Student: The target is a zinc-ribbon domain-containing protein from Eubacteriales, possibly a single domain of it: MTRPDSPAFNAPHRLLCRGKGWQAVFSCGLCGKEYAVCVPQADQPEQALTLAAAEAKLHFNWCRHCGAWVCDEHFNENRGLCTRCAPRICAACGAGVPAGDQFCTVCGAVQFEPSRHP

The starting minibinder is: QSLIERNGERMIEIAIRKGYSEEAIREINEILEELKKLGSVEETRIYLKRLLKDPNISEEKEAAVRFLLGMIKQFKRREAQ

The predicted pose of the binder on its target:
């Protein structure tokens, strides 16, 4: 069976005309953290987005539950989920775990074993 | 000394305790050696994410990469506190 591929990169974005070419600014779907890509070689906005997205998506993560593209700070890599969809309560001390997926940010306890099969 | 050099053995201990297979542990070790050559957490994360783009990546290597992405982020956060 093949592994599921992530969908097309569609993080919230805006385009800016920059003399020759374009600048695309992509945002985290949870906190709005921005990543900007300059595309001086693009003539058209659609081309600029395509080229910029190929670079920018390495700086974002797709949540397979809610579909948002989020920054590294709002993504649980072991679960493949954003922090809104991942468990947020530490099993050991009961504190919220905003971005960590292996350690509690309050008590340091390991939170869960990575899934081998979703 | 990099974050990888300071924390690599601890990361291996965690993987063992969590029951990763011998193959996955071997992958984690090999990847950690490559990560020591990189200069920053950002370079490390980009390297690891590129490995996940390989459609033929083995299950064990994929598990190793996802584990390390999580560990590096969390150890960076702990060291910043």
């Amino acid at each position: 069976m093949t592994r599921p591929d992530s969908p097309a990169f569609n993080a919230p974005h805006r385009l800016l005309c920059r003399g020759k070419g374009w600048q695309a600014v992509f945002s985290c779907g949870l906190c709005g953290k921005e990543y900007a890509v300059c595309v001086p070689q693009a003539d058209q906005p659609e081309q600029a987005l395509t080229l910029a997205a190929a670079e920018a998506k390495l700086h974002f993560n797709w949540c397979r539950h809610c579909g948002a593209w989020v920054c590294d700070e709002h993504f649980n890599e072991n679960r493949g989920l954003c922090t809104r969809c991942a468990p947020r309560i530490c099993a050991a001390c009961g504190a919220g775990v905003p971005a960590g997926d292996q350690f509690c940010t309050v008590c340091g306890a390991v939170q869960f074993e990575p899934s081998r099969h979703p | 000394q990099s974050l990888i050099e300071r924390n690599g053995e601890r990361m291996i201990e965690i993987a063992i305790r969590k029951g990763y297979s011998e193959e996955a542990i071997r992958e984690i070790n090999e990847i950690l050696e490559e990560l020591k050559k990189l200069g920053s957490v950002e370079e490390t994360r980009i390297y690891l994410k590129r490995l996940l783009k390989d459609p033929n990546i083995s299950e064990e290597k994929e598990a190793a990469v996802r584990f390390l992405l999580g560990m590096i982020k969390q150890f960076k956060r702990r060291e910043a506190q």

Tutor: All structures and binding effects here are computed estimates that experiments would have to confirm.

Student: Does Arg45→Glu/Arg50→Gln in the binder sacrifice binding strength?

Tutor: Yes, predicted strength is sacrificed. Both arginines sit on the binder's third helix, where Arg45 forms salt bridges with target Asp72 and Glu77 and Arg50 rests against target Leu58. Glutamate could repel those acids, but the variant has no reliable placement, and neither edit can be blamed alone.

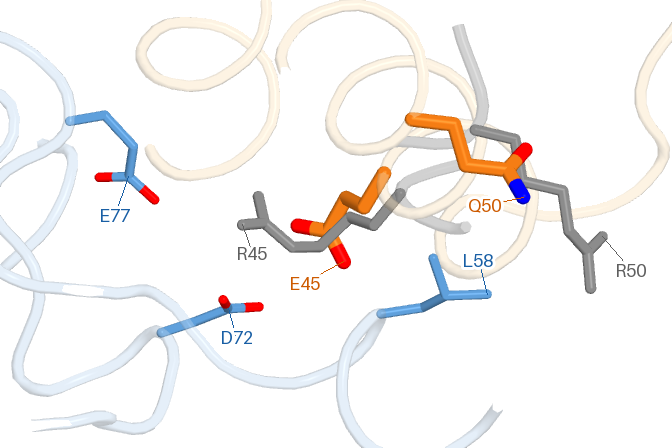
Arg45→Glu/Arg50→Gln near target Leu58, Asp72 and Glu77, with old side chains gray, new ones orange and target residues blue. These views use one predicted model apiece and draw its polar contacts as dashes; a bond that most other predictions lack is treated as absent in the text.

Student: I only have budget for variants that improve binding. Does Arg66→Tyr/Phe75→Leu qualify?

Tutor: It doesn't; predicted binding goes down. On the fourth helix, Arg66 only grazes target Glu77 and Asn78, and Phe75 has no lasting target contact. Those sparse contacts don't explain the loss, and the variant's pose is uncertain.

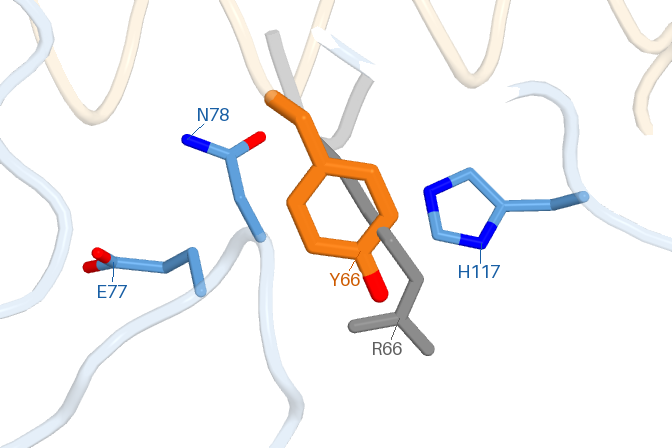
Arg66→Tyr with target Glu77, Asn78 and His117.

Student: Where does the Gly70→Ala variant land relative to the running best?

Tutor: On par in the predictions. This fourth-helix position goes from brushing target Glu77 and Asp101 to brushing Glu77 and Asn78, while binder Lys18 gains contact with target Phe112. The added methyl seems tolerated, but the starting design stays.

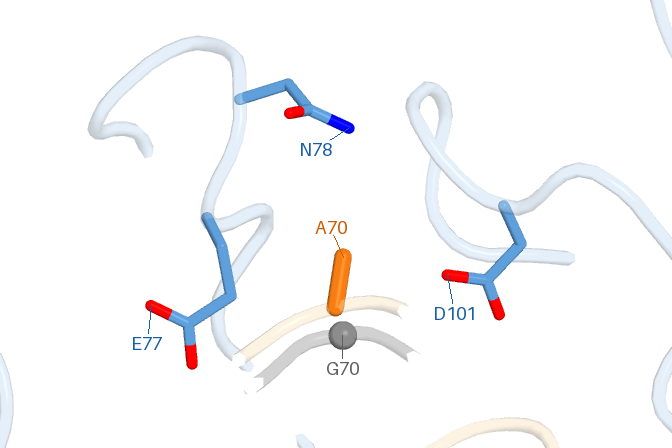
Gly70→Ala with target Glu77, Asn78 and Asp101.

Student: Would Gly19→Asn/Arg45→Met outcompete the running best for the target?

Tutor: Plausibly not; their predicted binding is evenly matched. Gly19 lies in a loop with no regular target contact. Methionine cannot make Arg45's salt bridges, so they may be dispensable, although this variant's placement is too uncertain to say much.

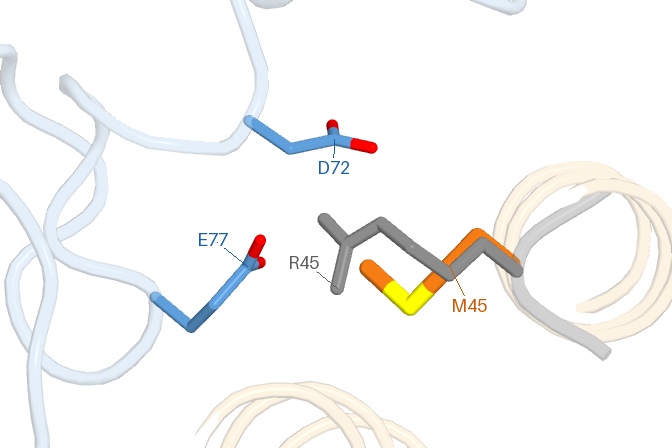
Arg45→Met with target Asp72 and Glu77.

Student: Does Arg17→Glu sacrifice binding strength?

Tutor: No, computed strength is preserved. Neither side chain at this first-helix position holds a contact with the target, which may be why reversing the charge matters so little.

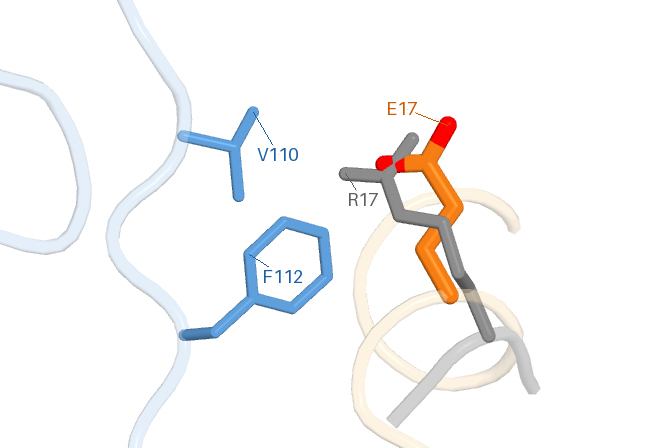
Arg17→Glu with target Val110 and Phe112.

Student: Does Lys53→Tyr earn a place in my budget?

Tutor: It does; predicted binding goes up greatly, making this the running best. Lys53, on the third helix, puts a positive charge near target Lys57. Tyrosine instead nestles against target Lys57, Leu58 and Trp69 and hydrogen-bonds to the backbone of Phe60. The binder shifts, giving up a little contact with target Asp72 and Gln102. The gain probably comes from replacing repulsion with a ring that covers nonpolar surface and carries a hydrogen-bonding hydroxyl.

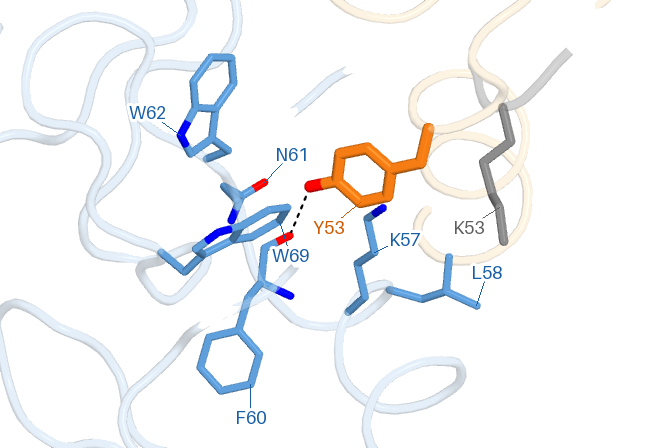
Lys53→Tyr with target Lys57, Leu58, Phe60, Asn61, Trp62 and Trp69.

Student: Where does Leu69→Ile land relative to the new running best?

Tutor: Far below it, as modelled. Both side chains lean on target Glu77 from the fourth helix, but the pose moves and binder Arg45 loses its salt bridge to Glu77, despite new contacts elsewhere. Isoleucine branches next to the backbone and may fit this helical site poorly.

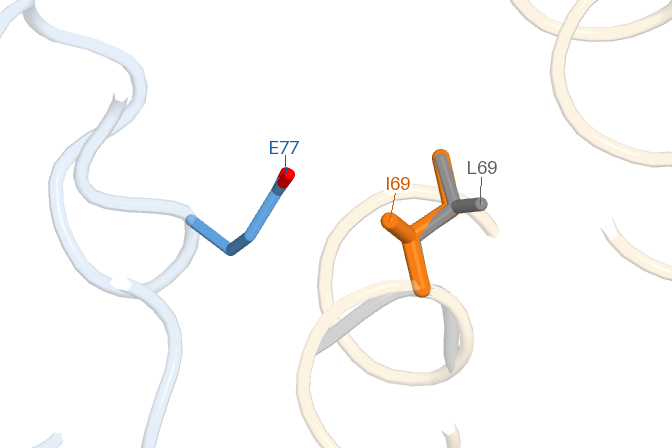
Leu69→Ile with target Glu77, the old binder overlaid on the new pose.

Student: Would Glu62→Gln/Leu69→Arg outcompete the running best?

Tutor: No, it is predicted to lose heavily. On the fourth helix, position 62 trades a salt bridge with target Arg3 for a hydrogen bond to Asp5. Arg69 bridges to target Asp72 and Glu77 and hydrogen-bonds to Asn61, but the binder shifts and its Arg45 again loses Glu77. Both replacements for Leu69 accompany a displaced pose, so leucine's shape may matter, though the two edits here can't be separated.

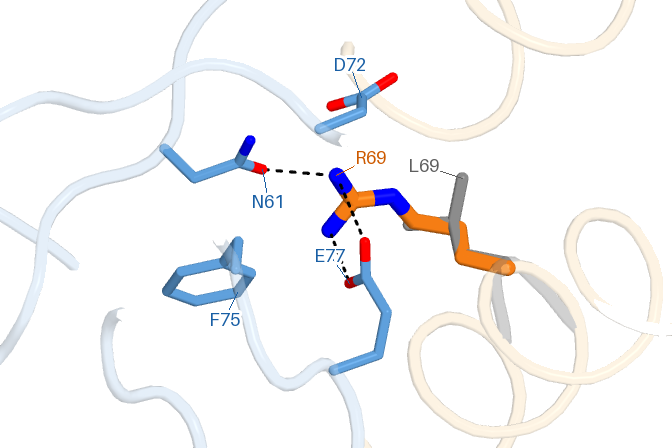
Leu69→Arg with target Asn61, Asp72, Phe75 and Glu77, the old binder overlaid on the new pose.

Student: Does Lys73→His sacrifice binding strength?

Tutor: Yes, a great deal, by prediction. Lys73 reaches from the fourth helix to form a salt bridge with target Glu77 and hydrogen bonds to the backbone of Asp72 and Phe75. Histidine only skims target Glu73 and Glu77 in a shifted pose. Shorter and mostly neutral, it probably cannot replace lysine's charged tip.

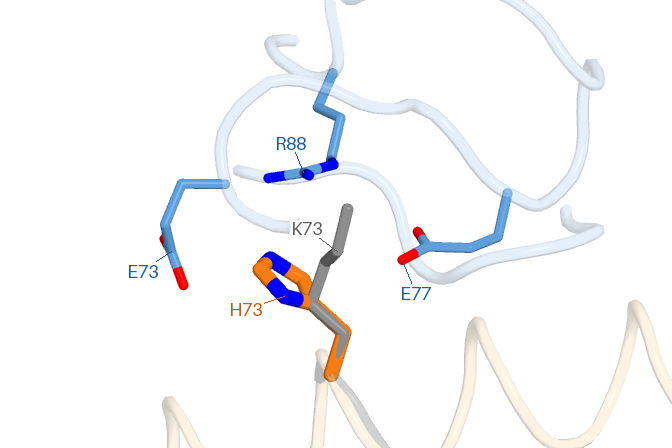
Lys73→His with target Glu73, Glu77 and Arg88, the old binder overlaid on the new pose.

Student: On my budget, does Ile46→Trp qualify?

Tutor: It doesn't; expected binding falls sharply. Ile46, on the third helix, fits against target Leu58 and His59. Tryptophan keeps only Leu58 and the binder moves, suggesting the ring is too bulky here.

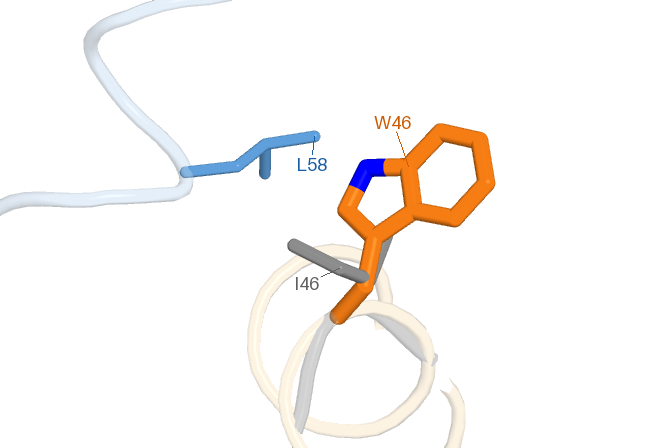
Ile46→Trp with target Leu58, the old binder overlaid on the new pose.

Student: Where does Lys49→Phe/Glu62→Tyr land?

Tutor: Above the running best in predicted binding, so it takes over. On the third helix, Lys49 touches target Leu58, hydrogen-bonds to its backbone and pairs with Asp72. Phenylalanine gives up the polar links and lies against Leu58 and Asn61. Position 62 loses its salt bridge to target Arg3, and the tyrosine just brushes Arg64. As the pose shifts, the first helix engages: binder Ile14 and Lys18 meet target Gln102, and binder Arg17 meets Phe103. That broader interface may explain the gain, which belongs to the pair.

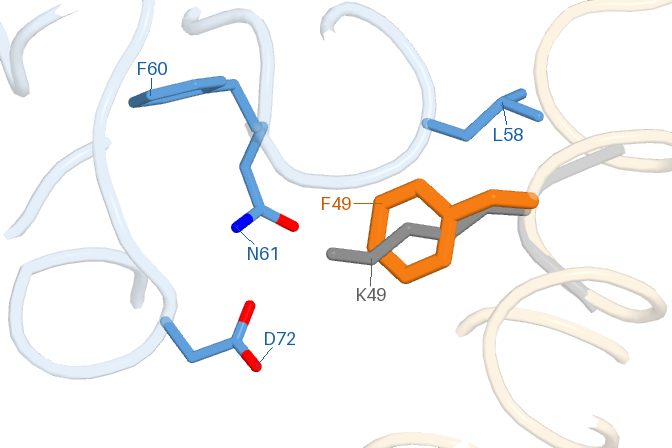
Lys49→Phe with target Leu58, Phe60, Asn61 and Asp72, the old binder overlaid on the new pose.

Student: Would Phe49→Lys/Ser58→Pro outcompete this running best?

Tutor: No, on the predictions it would plausibly lose. Lys49 recovers its polar links, including the bridge to target Asp72, while proline in the loop drops Ser58's faint contact with target Arg3. The pose shifts, and binder Arg17 and Lys18 let go of target Phe103 and Gln102. Since Tyr62 is still present, this hints that Phe49 supports the broader interface, but the proline clouds the comparison.

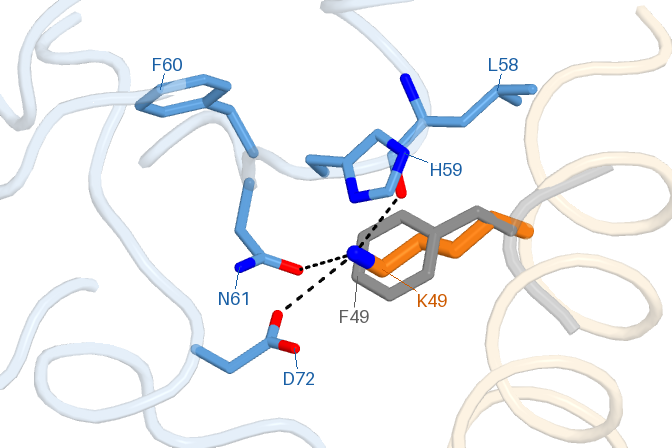
Phe49→Lys with target Leu58, His59, Phe60, Asn61 and Asp72.

Student: Does Tyr20→Met/Asp54→Glu sacrifice binding strength?

Tutor: Yes, the computed loss is large. Both are loop positions. Tyr20 rests on target Pro118, whereas methionine touches Pro114; neither acid at 54 keeps a target contact. Aromatic rings pair well with proline, so losing that pairing may hurt, but the edit at 54 could also disturb its loop.

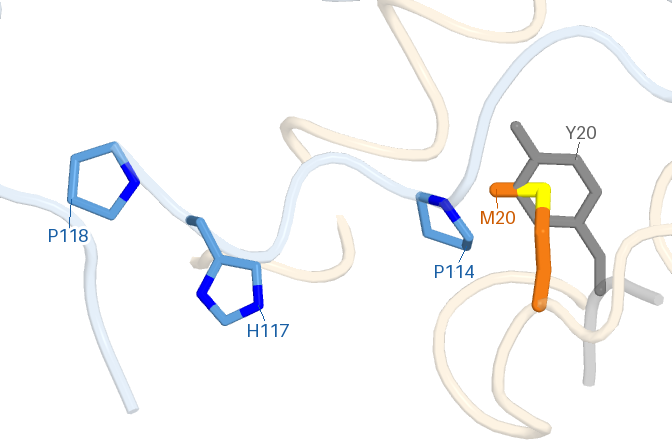
Tyr20→Met with target Pro114, His117 and Pro118.

Student: Does Pro55→Ser make my budget?

Tutor: It doesn't; predicted binding is flat. This loop proline only grazes target Arg3 and Ser6, and serine loses even that. Such glancing contacts apparently contribute little.

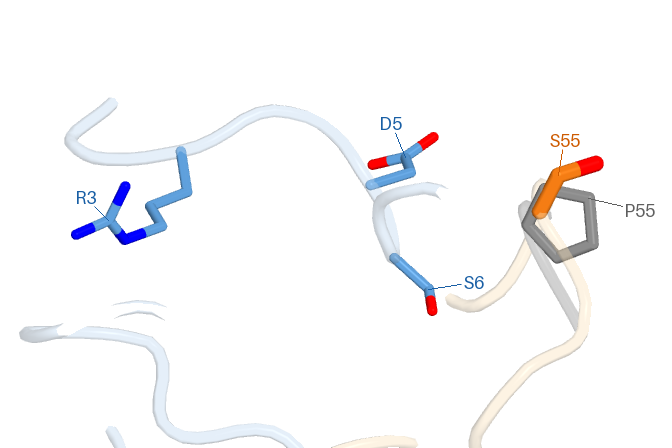
Pro55→Ser with target Arg3, Asp5 and Ser6.

Student: Where does Ala63→Glu land relative to the running best?

Tutor: Far below it, by prediction. Ala63, on the fourth helix, lightly touches target Arg116. Glutamate finds no stable partner, and the backbone of binder Ile57 loses its hydrogen bond to target Arg3. A larger, charged group may be awkward here, though these contacts hardly explain so big a drop.

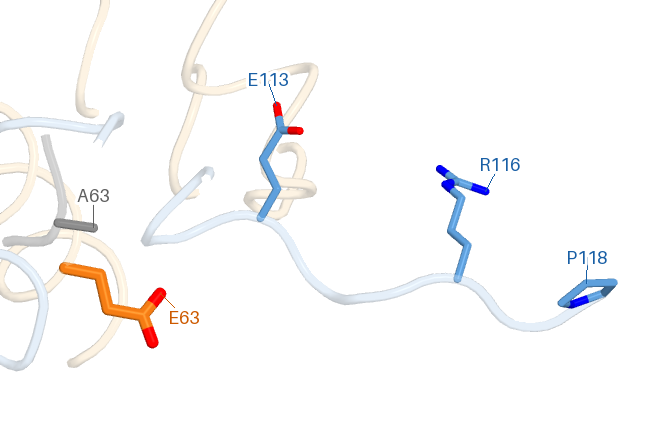
Ala63→Glu with target Glu113, Arg116 and Pro118.

Student: Would Arg45→Lys outcompete the running best?

Tutor: Plausibly not; they look evenly matched in the predictions, so arginine stays. Lysine keeps the salt bridge to target Asp72 but loses the contact with His59 and the hydrogen bonds to the Leu58 and His59 backbone. New contacts elsewhere, such as binder Tyr62 against target Arg116, may compensate. Binder Ile57 also loses its bond to target Arg3, so that loss alone needn't be costly.

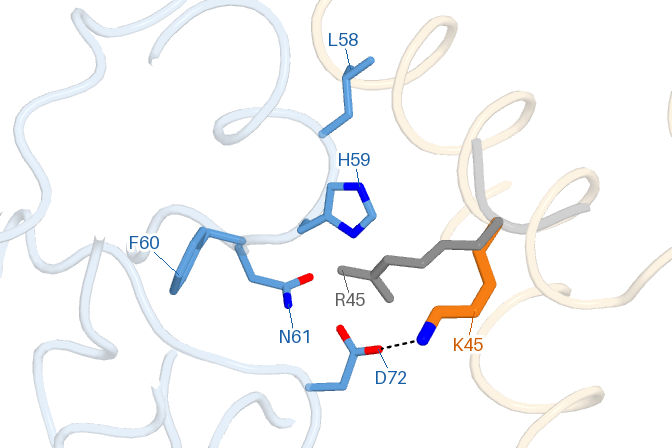
Arg45→Lys with target Leu58, His59, Phe60, Asn61 and Asp72.

Student: Does Ala63→Glu/Met71→Asn sacrifice binding strength?

Tutor: Yes, predicted strength drops steeply, and no dependable pose emerges. Met71, on the fourth helix, lies against target Gln102, which the shorter, polar asparagine might not reach. But Ala63→Glu causes a large drop by itself, so this says little about position 71.

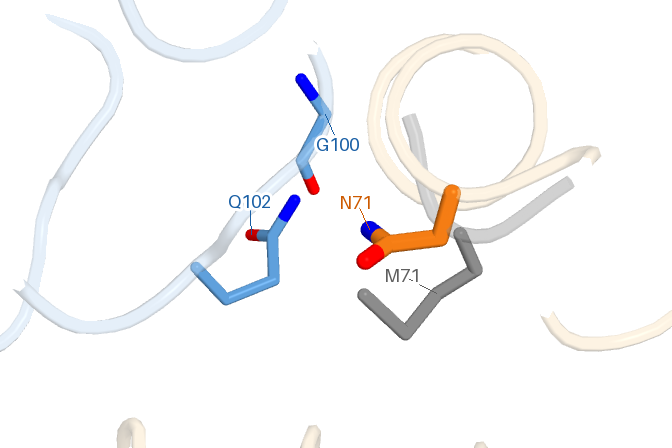
Met71→Asn with target Gly100 and Gln102, the variant overlaid on the earlier design's pose.

Student: Is Leu52→Ser worth my budget?

Tutor: It isn't; modelled binding goes far down. Neither residue at this third-helix position maintains a target contact, yet binder Arg45, Tyr53 and Arg66 lose hydrogen bonds to target Leu58, Trp62 and Asn61, respectively. Leucine probably supports the binder's own core, holding those residues in place as a small polar serine cannot.

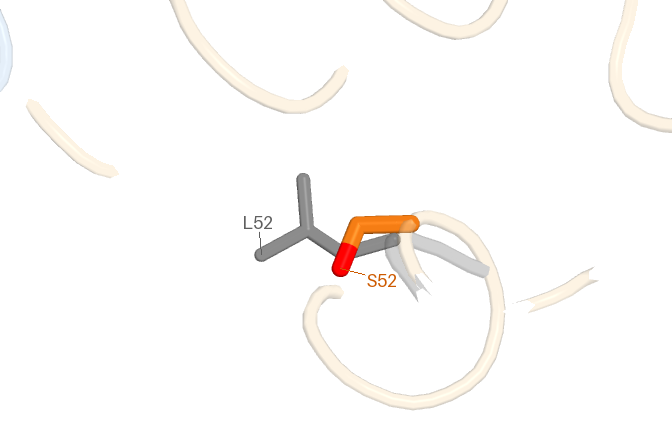
Leu52→Ser, with no target residue close enough to be drawn.

Student: Where does Arg66→Gln land?

Tutor: Far below the running best in predicted binding. Though peripheral in the starting design, Arg66 now hydrogen-bonds to target Asn61 and lies against Phe75. Glutamine lacks its reach and the charge that suits an aromatic neighbour, which may explain the loss, but the variant's pose is unresolved.

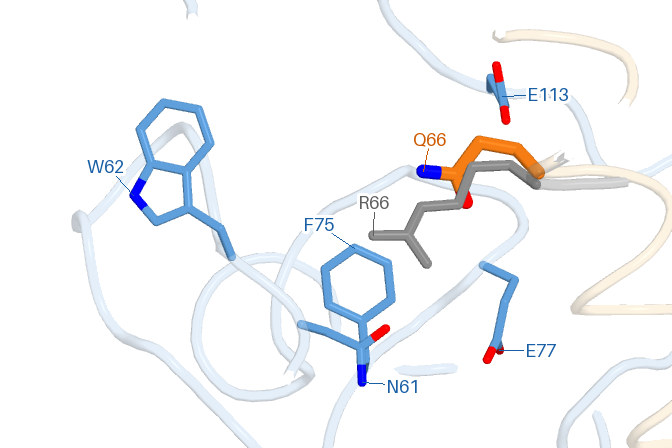
Arg66→Gln with target Asn61, Trp62, Phe75, Glu77 and Glu113, the variant overlaid on the earlier design's pose.

Student: Which design is best overall?

Tutor: The one carrying Lys49→Phe/Lys53→Tyr/Glu62→Tyr, predicted to bind far better than the start, with a confidently modelled interface.

Its sequence is: QSLIERNGERMIEIAIRKGYSEEAIREINEILEELKKLGSVEETRIYLFRLLYDPNISEEKYAAVRFLLGMIKQFKRREAQ

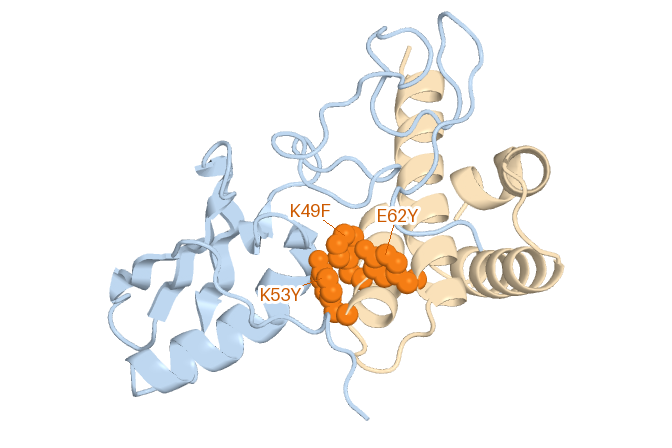
The final complex, with the target pale blue, the binder pale orange and side chains that differ from the start as orange spheres.

Student: What does this target want from a binder?

Tutor: The predictions favor nonpolar and aromatic side chains around target Lys57, Leu58 and Trp69. Binder Tyr53 is the clearest case, adding hydrogen bonds to the target backbone. Beside it, they favor compact Ile46 and Phe49, the latter supported only by paired edits. They also favor long, positive side chains on the fourth helix: Lys73 for target Glu77, and Arg66 for target Asn61 and Phe75. Position 45 is more forgiving, accepting arginine or lysine opposite target Asp72.

Binder Ile14, Arg17, Lys18 and Met71 extend the interface around target Gln102 and Phe103, and Tyr20 reaches Pro118, though their individual worth is unsettled. Leucine is favored at 52 and 69, and alanine at 63. The predictions argue against a positive charge at 53, a bulky ring at 46, shorter side chains at 66 or 73, an acid at 63 and a small polar residue at 52, even though that position has no steady hold on the target.